Client: Which surface of the target does this antibody Fv cover?

Consultant: It covers a patch of short helices and cysteine-bearing loops on a 4Fe-4S dicluster domain-containing protein from Paracoccus. All structures and outcomes here are computed, so any verdict on binding reflects a predicted interface, not a measurement.

Client: These are the sequences.

Target: MALVIQSQCIDVKDGICTASCPVDCIYEGERMFYIHPTECIECGMCESICPVDAIRYEDELDAANAVFARINREVFLNDAGILDEPGGWSRAMTPRRDHPDLPVPARPPVQANQRRR

Starting Fv: VH: QVQLVQSGAEVKKPGASVKVSCKASGYTFTYVFIHWVRQAPGQGLEWMGTINFKTGKTNYAQKFQGRVSMTRDTSTSTVYMELSSLRYEDTAVYYCARTPDFDYDSDSGKAYLSLAYWGQGTLVTVSS VL: QSVLTQPASVSGSPGQSITISCTGTSSDDRLLHLASWYQQHPGKAPKLMIYEATKRPSGVSSRFSGSKSGNTASLTISGLQAEDEADYYCFSLAGDGQFVFGGGTKLTVL

This is the structural model for those sequences.
């Protein structure tokens, strides 16, 4: 059972977890990091070190965060619905596109050309 | 220099519990892990578990799950390992060991998965 | 569950080179690049000699080197000296997420 990054990581992206992962299974997204569900060896180092307490074992998620088990997995599905295995994350990789079901920011950015619509 | 000083030897009866302390000196802990490792007389080293000193979160060896508890006191730079329901085969020297400082700002690899500093060991004898 | 297998003993003469093996299962081979090696003299705490399979901490003699091939990590000691006589342990994170020591190897210098 893998570890799962939850909502506390959204728009924080501390990133210390990536340095702690012995198999480099934690991948950068735009607003959060994601743990690959089958590359993870369940060692718990990332949970132990996260400063915002964003990481839990999948079976320890509360009801409010249960969706993140799906979110962490689905960000790695290809167009055919097959789980990609990228083989490990490095800082040289560009951030992946976030999962579409991430909650909207509490205060969306103000843009000069998007006035009150 | 980092130094780890452990509490003194203990003699316990089967069924009792023991709590061993490990105090760091030399500088303040930040991102470090403290492991507990034991060694029965004439035997090899056996990993018992680890605690993140900053967060207090623990990971225990499966063999000891349910019998071991690791805690820390940040104000005294001290970690503790408590082993309950002691058996004769728990007679061993118990070591605390510390990882190098964890440096997440560099590409220095996974040095934190090694045991750079060791306490002097604490003999725990379980006898009736 | 996870086991790192080391020979029970090895021996060599002063000036020779010896190698101590540490073999995991196939599920461990992607992790043995993280293995570390410890020297333990009788009555003393272990001392870190090699980390990340090949790296030597400051203050450890260059006579000690480490390597990894497949699911085997190796410690090589060149130019054997009498003070090298000790027990040696490998240590690694295993594929089940548990840390594990090898069974240990007694090095005798003849």
């Amino acid at each position: 059972m893998a570890l799962v990054i939850q909502s506390q990581c959204i728009d924080v992206k501390d990133g210390i977890c990536t340095a702690s992962c012995p198999v480099d299974c934690i991948y950068e997204g735009e607003r959060m990091f994601y743990i690959h569900p089958t590359e993870c060896i369940e060692c718990g180092m990332c949970e132990s070190i996260c400063p915002v307490d964003a990481i839990r074992y999948e079976d320890e998620l509360d009801a409010a965060n249960a969706v993140f088990a799906r979110i962490n997995r689905e960000v790695f599905l290809n167009d055919a619905g097959i789980l990609d295995e990228p083989g490990g994350w490095s800082r040289a990789m560009t951030p992946r596109r976030d999962h579409p079901d991430l909650p909207v920011p509490a205060r969306p950015p103000v843009q000069a050309n998007q006035r009150r619509r | 220099q980092v130094q780890l000083v452990q509490s003194g030897a203990e003699v316990k009866k089967p069924g009792a519990s023991v709590k061993v302390s490990c105090k760091a000196s030399g500088y303040t802990f930040t991102y470090v892990f403290i492991h507990w490792v034991r060694q029965a007389p004439g035997q090899g080293l056996e990993w018992m578990g680890t605690i993140n000193f900053k967060t207090g979160k623990t990971n225990y060896a499966q063999k000891f799950q349910g019998r071991v508890s690791m805690t820390r006191d940040t104000s005294t730079s001290t970690v503790y390992m408590e082993l309950s329901s002691l058996r004769y085969e728990d007679t061993a020297v118990y070591y605390c060991a510390r990882t190098p400082d964890f440096d997440y700002d560099s590409d220095s690899g996974k040095a934190y998965l090694s045991l750079a500093y060791w306490g002097q060991g604490t003999l725990v004898t379980v006898s009736s | 569950q996870s086991v790192l297998t080391q020979p029970a003993s090895v021996s060599g003469s002063p000036g020779q080179s010896i190698t101590i093996s540490c073999t995991g299962t196939s599920s461990d081979d992607r992790l043995l690049h993280l293995a570390s090696w410890y020297q333990q003299h009788p009555g003393k705490a272990p001392k870190l000699m090699i980390y990340e399979a090949t790296k030597r901490p400051s203050g450890v003699s260059s006579r000690f080197s480490g390597s990894k091939s497949g699911n085997t990590a190796s410690l090589t000691i060149s130019g054997l000296q009498a003070e090298d006589e000790a027990d040696y342990y490998c240590f690694s994170l295993a594929g089940d997420g548990q840390f594990v020591f090898g069974g240990g190897t007694k090095l005798t210098v003849l």

How do we refer to the residues?

Consultant: Numbering is sequential along each chain. Binder residues carry HC or LC, for heavy or light chain; unmarked residues are the target's. Each variant is compared with the parent sequence, the best design so far.

Client: What does LC D28N do?

Consultant: Predicted affinity increases. Neither side chain at this CDR-L1 position makes steady target contact. The pose shifts, with HC Lys57 gaining a salt bridge to Glu60 and HC Lys110 reaching Pro22, while other contacts disappear, so the benefit appears indirect. The replacement enters the parent sequence.

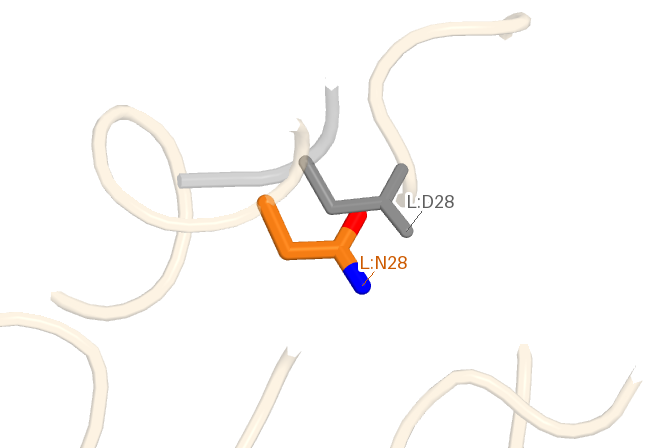
LC D28N has no target residue near enough to draw; in the close-ups, old side chains are gray, new ones orange and target residues blue. These views use one predicted model apiece and draw its polar contacts as dashes; the text follows the consensus of the predictions, so the two can differ.

Client: And HC T28H, in CDR-H1?

Consultant: It is predicted to be damaging, so the threonine stays. Neither residue steadily touches the target, and the contacts offer no explanation.

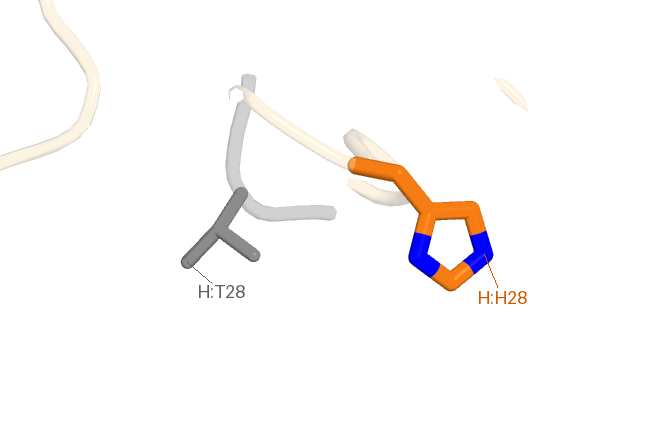
HC T28H, with the old binder laid onto the new pose and no target residue close enough to draw.

Client: What about HC F33Y, in the same loop?

Consultant: Predicted affinity decreases. Tyrosine keeps the phenylalanine's packing on Met45 and adds hydrogen bonds to that residue's backbone and to Ser48. However, the pose shifts and HC Lys57 trades Glu60 for Glu47, coming near the like-charged Arg56. Accommodating the hydroxyl may cost more than its bonds return.

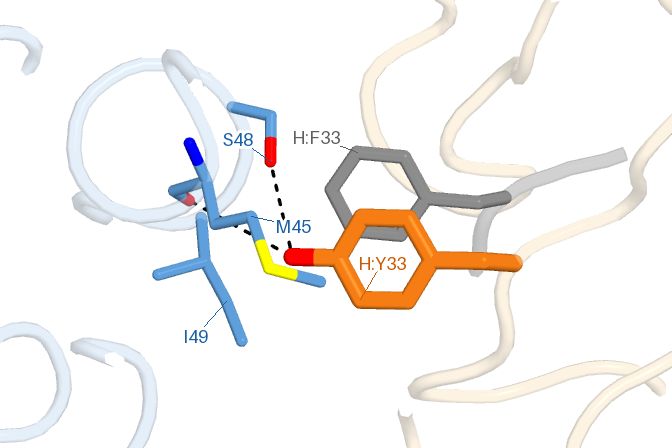
HC F33Y beside Met45, Ser48 and Ile49.

Client: How does HC F102L fare, in CDR-H3?

Consultant: This replacement is predicted to be advantageous and is carried forward. In the parent sequence, phenylalanine rests only against Ile16; leucine contacts Ile16, Ala19, Ser20 and Ile49. As the pose adjusts, HC Tyr31 also regains Ile16 and HC Phe33 regains Ile49. A smaller hydrophobic side chain probably settles better between these helices.

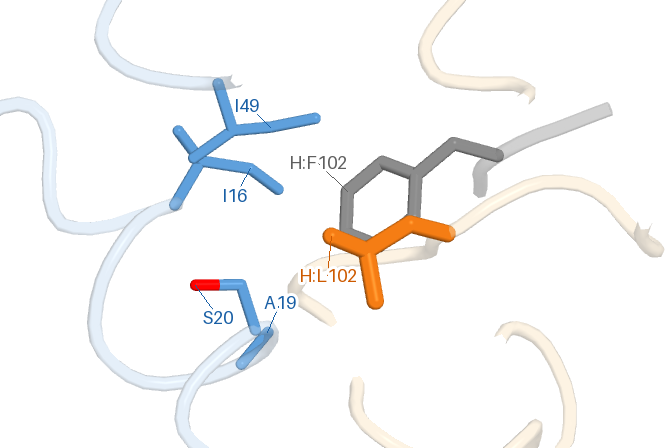
HC F102L among Ile16, Ala19, Ser20 and Ile49.

Client: What happens with HC Y31K?

Consultant: Predicted affinity decreases sharply. The CDR-H1 tyrosine lies against Ile16 and Ile49, and with lysine the complex cannot be placed reliably. A charged, flexible chain is presumably a poor cover for two isoleucines.

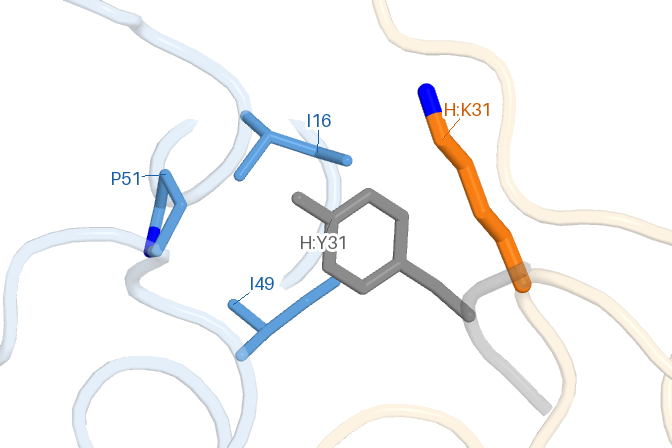
HC Y31K near Ile16, Ile49 and Pro51.

Client: And HC Y31S?

Consultant: Serine is predicted to be damaging too, though less severely. It retains a hydroxyl but has no lasting contact with the target, apparently being too short to reach either isoleucine.

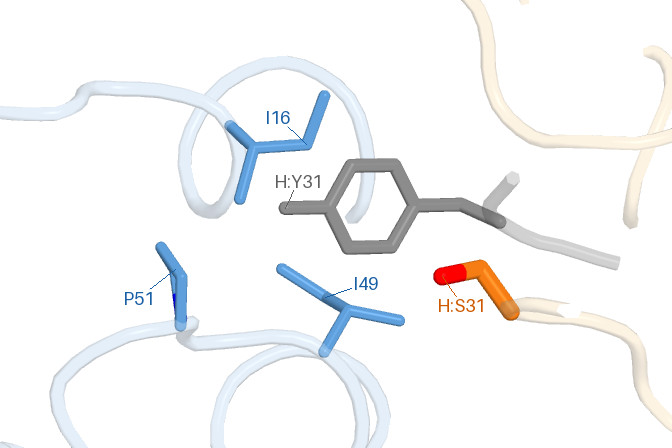
HC Y31S with Ile16, Ile49 and Pro51.

Client: What does LC L93N do in CDR-L3?

Consultant: Predicted affinity decreases. Both side chains sit against Cys43, but a polar amide may suit that spot less than leucine does. HC Lys110 also loses its hydrogen bond to the Ala19 backbone.

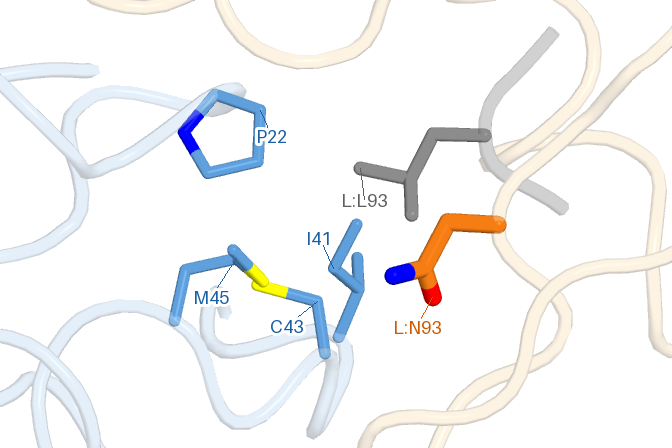
LC L93N near Pro22, Ile41, Cys43 and Met45.

Client: How about HC Y31F?

Consultant: The replacement is predicted to be damaging. Phenylalanine still covers Ile16 and Ile49, and the tyrosine hydroxyl has no evident target partner, so the local contacts do not explain it. Elsewhere, contacts rearrange, and HC Phe33 loses Ile49. Tyrosine stays.

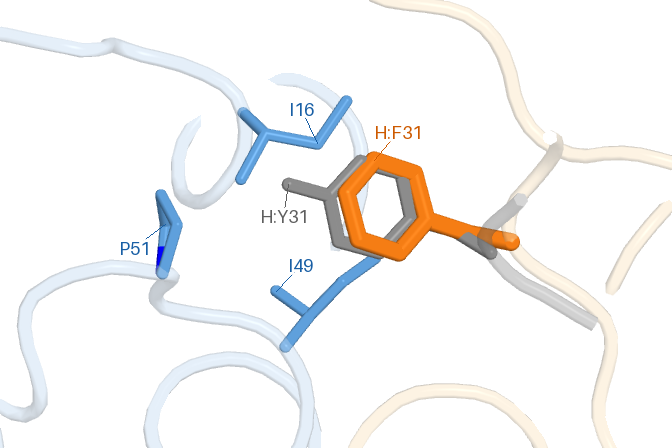
HC Y31F beside Ile16, Ile49 and Pro51.

Client: What comes of HC Y112P?

Consultant: There is a large decrease in predicted affinity. This CDR-H3 tyrosine lies against Ser20 and Met45 and hydrogen-bonds to the Ser20 backbone. With proline, no dependable binding arrangement emerges. Proline has neither the aromatic ring nor the hydroxyl, and may distort the loop as well.

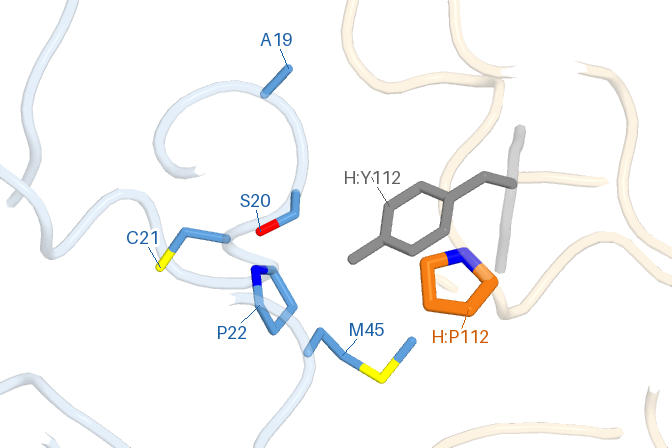
HC Y112P laid onto the earlier pose, near Ala19, Ser20, Cys21, Pro22 and Met45.

Client: And LC R30Q, in CDR-L1?

Consultant: It is predicted to be strongly damaging. Arginine leans on Ile41, whereas glutamine holds no steady contact, and the HC Lys110 bond to Ala19 disappears. Arginine's longer reach may matter, although these changes only partly account for so large an effect.

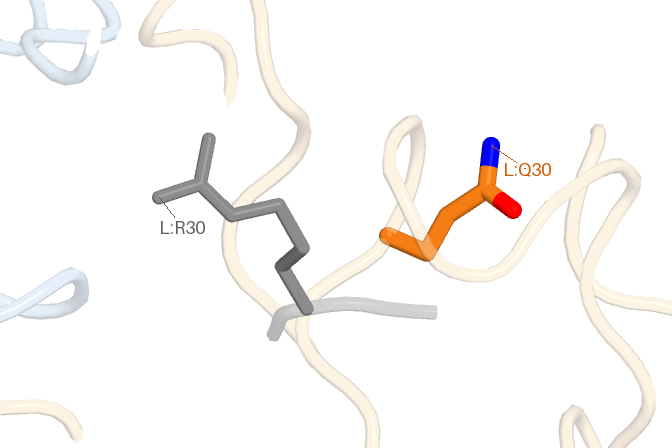
LC R30Q, with the old binder laid onto the new pose and no target residue within drawing range.

Client: What does HC Y104W bring to CDR-H3?

Consultant: Predicted affinity decreases. Tyrosine rests on Gly15 and Ile16. Tryptophan keeps Ile16, adds Ala19, Arg91 and Arg116, and hydrogen-bonds through its backbone to Arg91. Yet HC Phe33 and HC Leu102 both lose Ile49, suggesting that the larger ring gains its contacts at the expense of central packing.

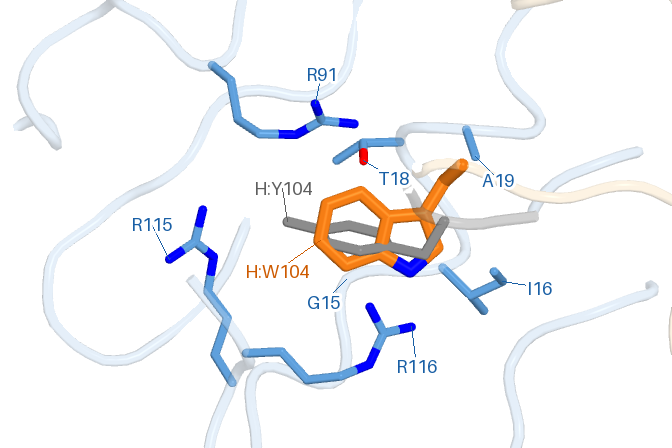
HC Y104W near Gly15, Ile16, Ala19, Arg91 and Arg116.

Client: What about HC F33L?

Consultant: Leucine here is predicted to be very damaging. Phenylalanine now spans Met45, Ser48 and Ile49, while leucine reaches only Met45. HC Tyr112 also loses its bond to Ser20, and LC Asp96 comes close to the like-charged Glu42. The broad ring seems necessary to cover this helix.

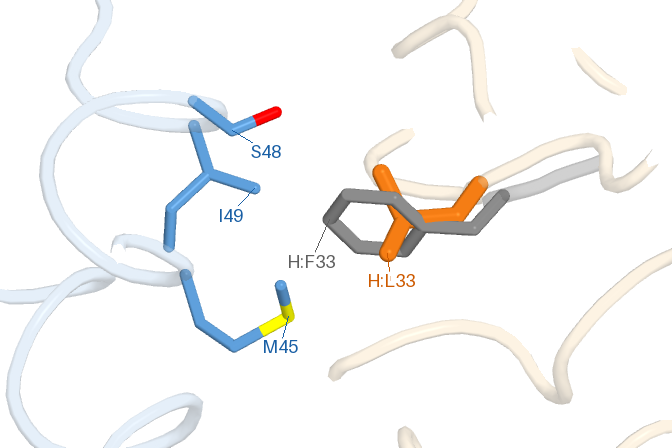
HC F33L beside Met45, Ser48 and Ile49.

Client: How does HC L102I compare?

Consultant: Predicted affinity decreases. Isoleucine keeps Ala19 and Ile49 but gives up Ile16 and Ser20. The two side chains are equal in size, so shape is the likely issue: isoleucine branches nearer the backbone and fills the space differently.

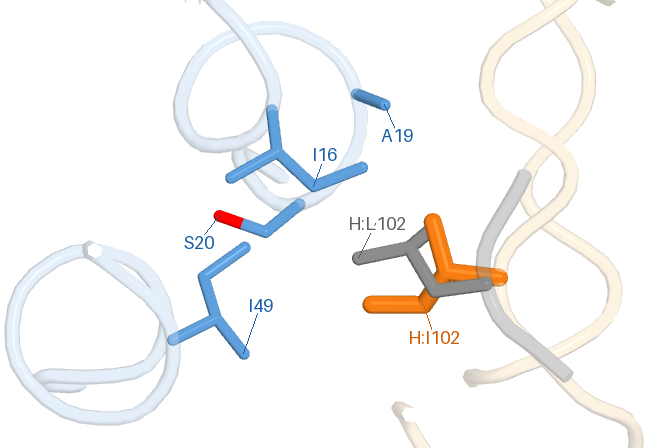
HC L102I among Ile16, Ala19, Ser20 and Ile49.

Client: And HC Y112M?

Consultant: Predicted affinity decreases substantially. Methionine touches Ser20 and Ile49, but loses Met45 and the hydrogen bond to the Ser20 backbone. Taken with the proline variant, this suggests that the site needs tyrosine's combination of flat packing surface and hydrogen bonding.

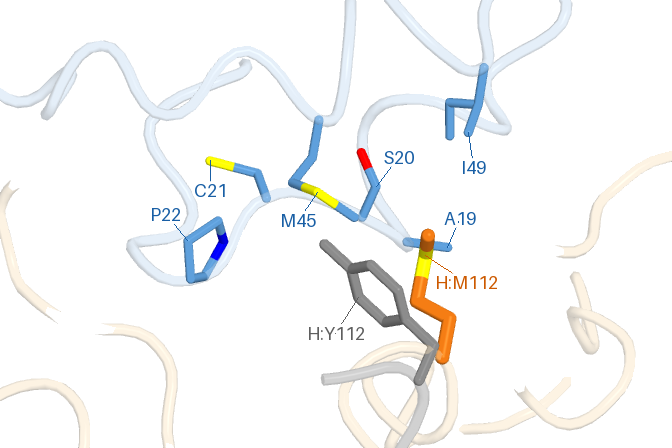
HC Y112M near Ser20, Pro22, Met45 and Ile49.

Client: What happens with HC L102Y?

Consultant: It is predicted to be severely damaging. Leucine's snug contacts with Ile16, Ala19, Ser20 and Ile49 give way to a complex whose arrangement is uncertain. Since leucine also outperforms phenylalanine, a ring may crowd this space, with the hydroxyl adding bulk and polarity.

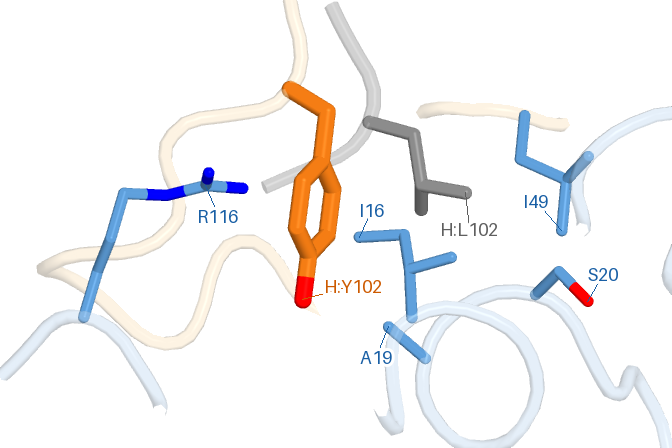
HC L102Y with Ile16, Ala19, Ser20, Ile49 and Arg116.

Client: What does LC D96R do in CDR-L3?

Consultant: Predicted affinity increases greatly, and the replacement is kept. Aspartate only grazes Glu42, which shares its negative charge. Arginine forms salt bridges with Glu42, Asp59 and Glu60 and lies against Glu42 and Tyr57. It also makes backbone-to-backbone hydrogen bonds with Glu42 and Cys43, plus a backbone hydrogen bond to Tyr57. A long, positive side chain appears to complement this acidic cluster and anchor the loop.

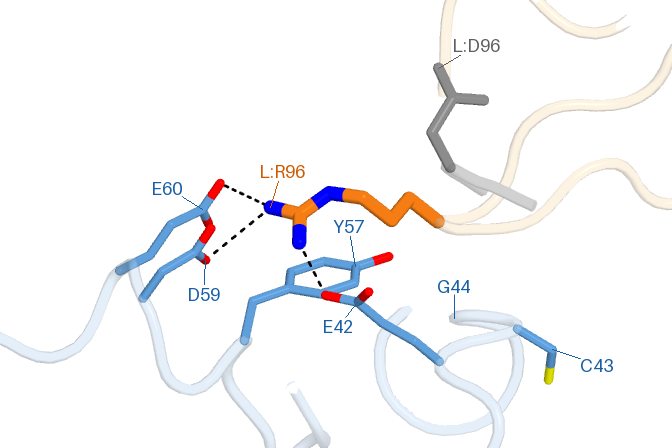
LC D96R, with the old binder laid onto the new pose, near Glu42, Cys43, Tyr57, Asp59 and Glu60.

Client: Which design is best overall?

Consultant: The one combining HC F102L with LC D28N/D96R. Its predicted affinity is far above the starting design's, and its interface is modelled with confidence.

Final Fv: VH: QVQLVQSGAEVKKPGASVKVSCKASGYTFTYVFIHWVRQAPGQGLEWMGTINFKTGKTNYAQKFQGRVSMTRDTSTSTVYMELSSLRYEDTAVYYCARTPDLDYDSDSGKAYLSLAYWGQGTLVTVSS VL: QSVLTQPASVSGSPGQSITISCTGTSSNDRLLHLASWYQQHPGKAPKLMIYEATKRPSGVSSRFSGSKSGNTASLTISGLQAEDEADYYCFSLAGRGQFVFGGGTKLTVL

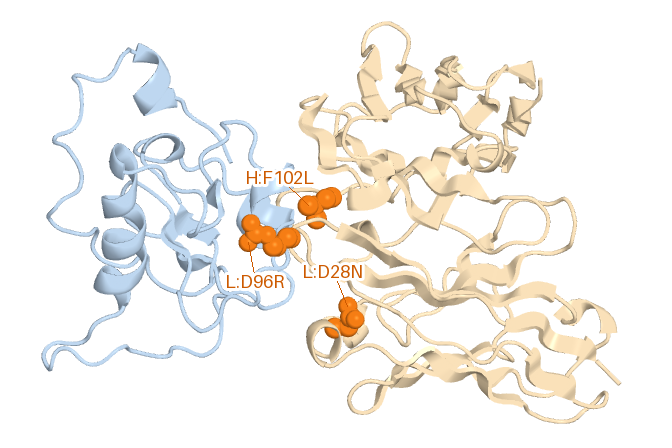
The whole final complex, with the target pale blue, the binder pale orange and the changed side chains as orange spheres.

Client: So what does this target want from a binder?

Consultant: The predictions favor closely fitted packing on its helices, with positive charge at the acidic cluster alongside. HC Leu102 fits among Ile16, Ala19, Ser20 and Ile49. Around it, they favor aromatic rings: HC Tyr31 over the two isoleucines, HC Phe33 along Met45, Ser48 and Ile49, HC Tyr104 by Gly15 and Ile16, and HC Tyr112 against Ser20 and Met45.

On the light chain, they favor LC Arg96 facing Glu42, Asp59 and Glu60, hydrophobic LC Leu93 against Cys43, and long LC Arg30 beside Ile41. LC Asn28 seems to help without touching the target.

They argue against an acidic residue facing Glu42, a ring or early branch at HC position 102, and trading the surrounding aromatics for nonaromatic side chains. Even swaps between aromatics at HC positions 31, 33 and 104 lower predicted affinity, so extra contacts are worth little if they unsettle the overall fit.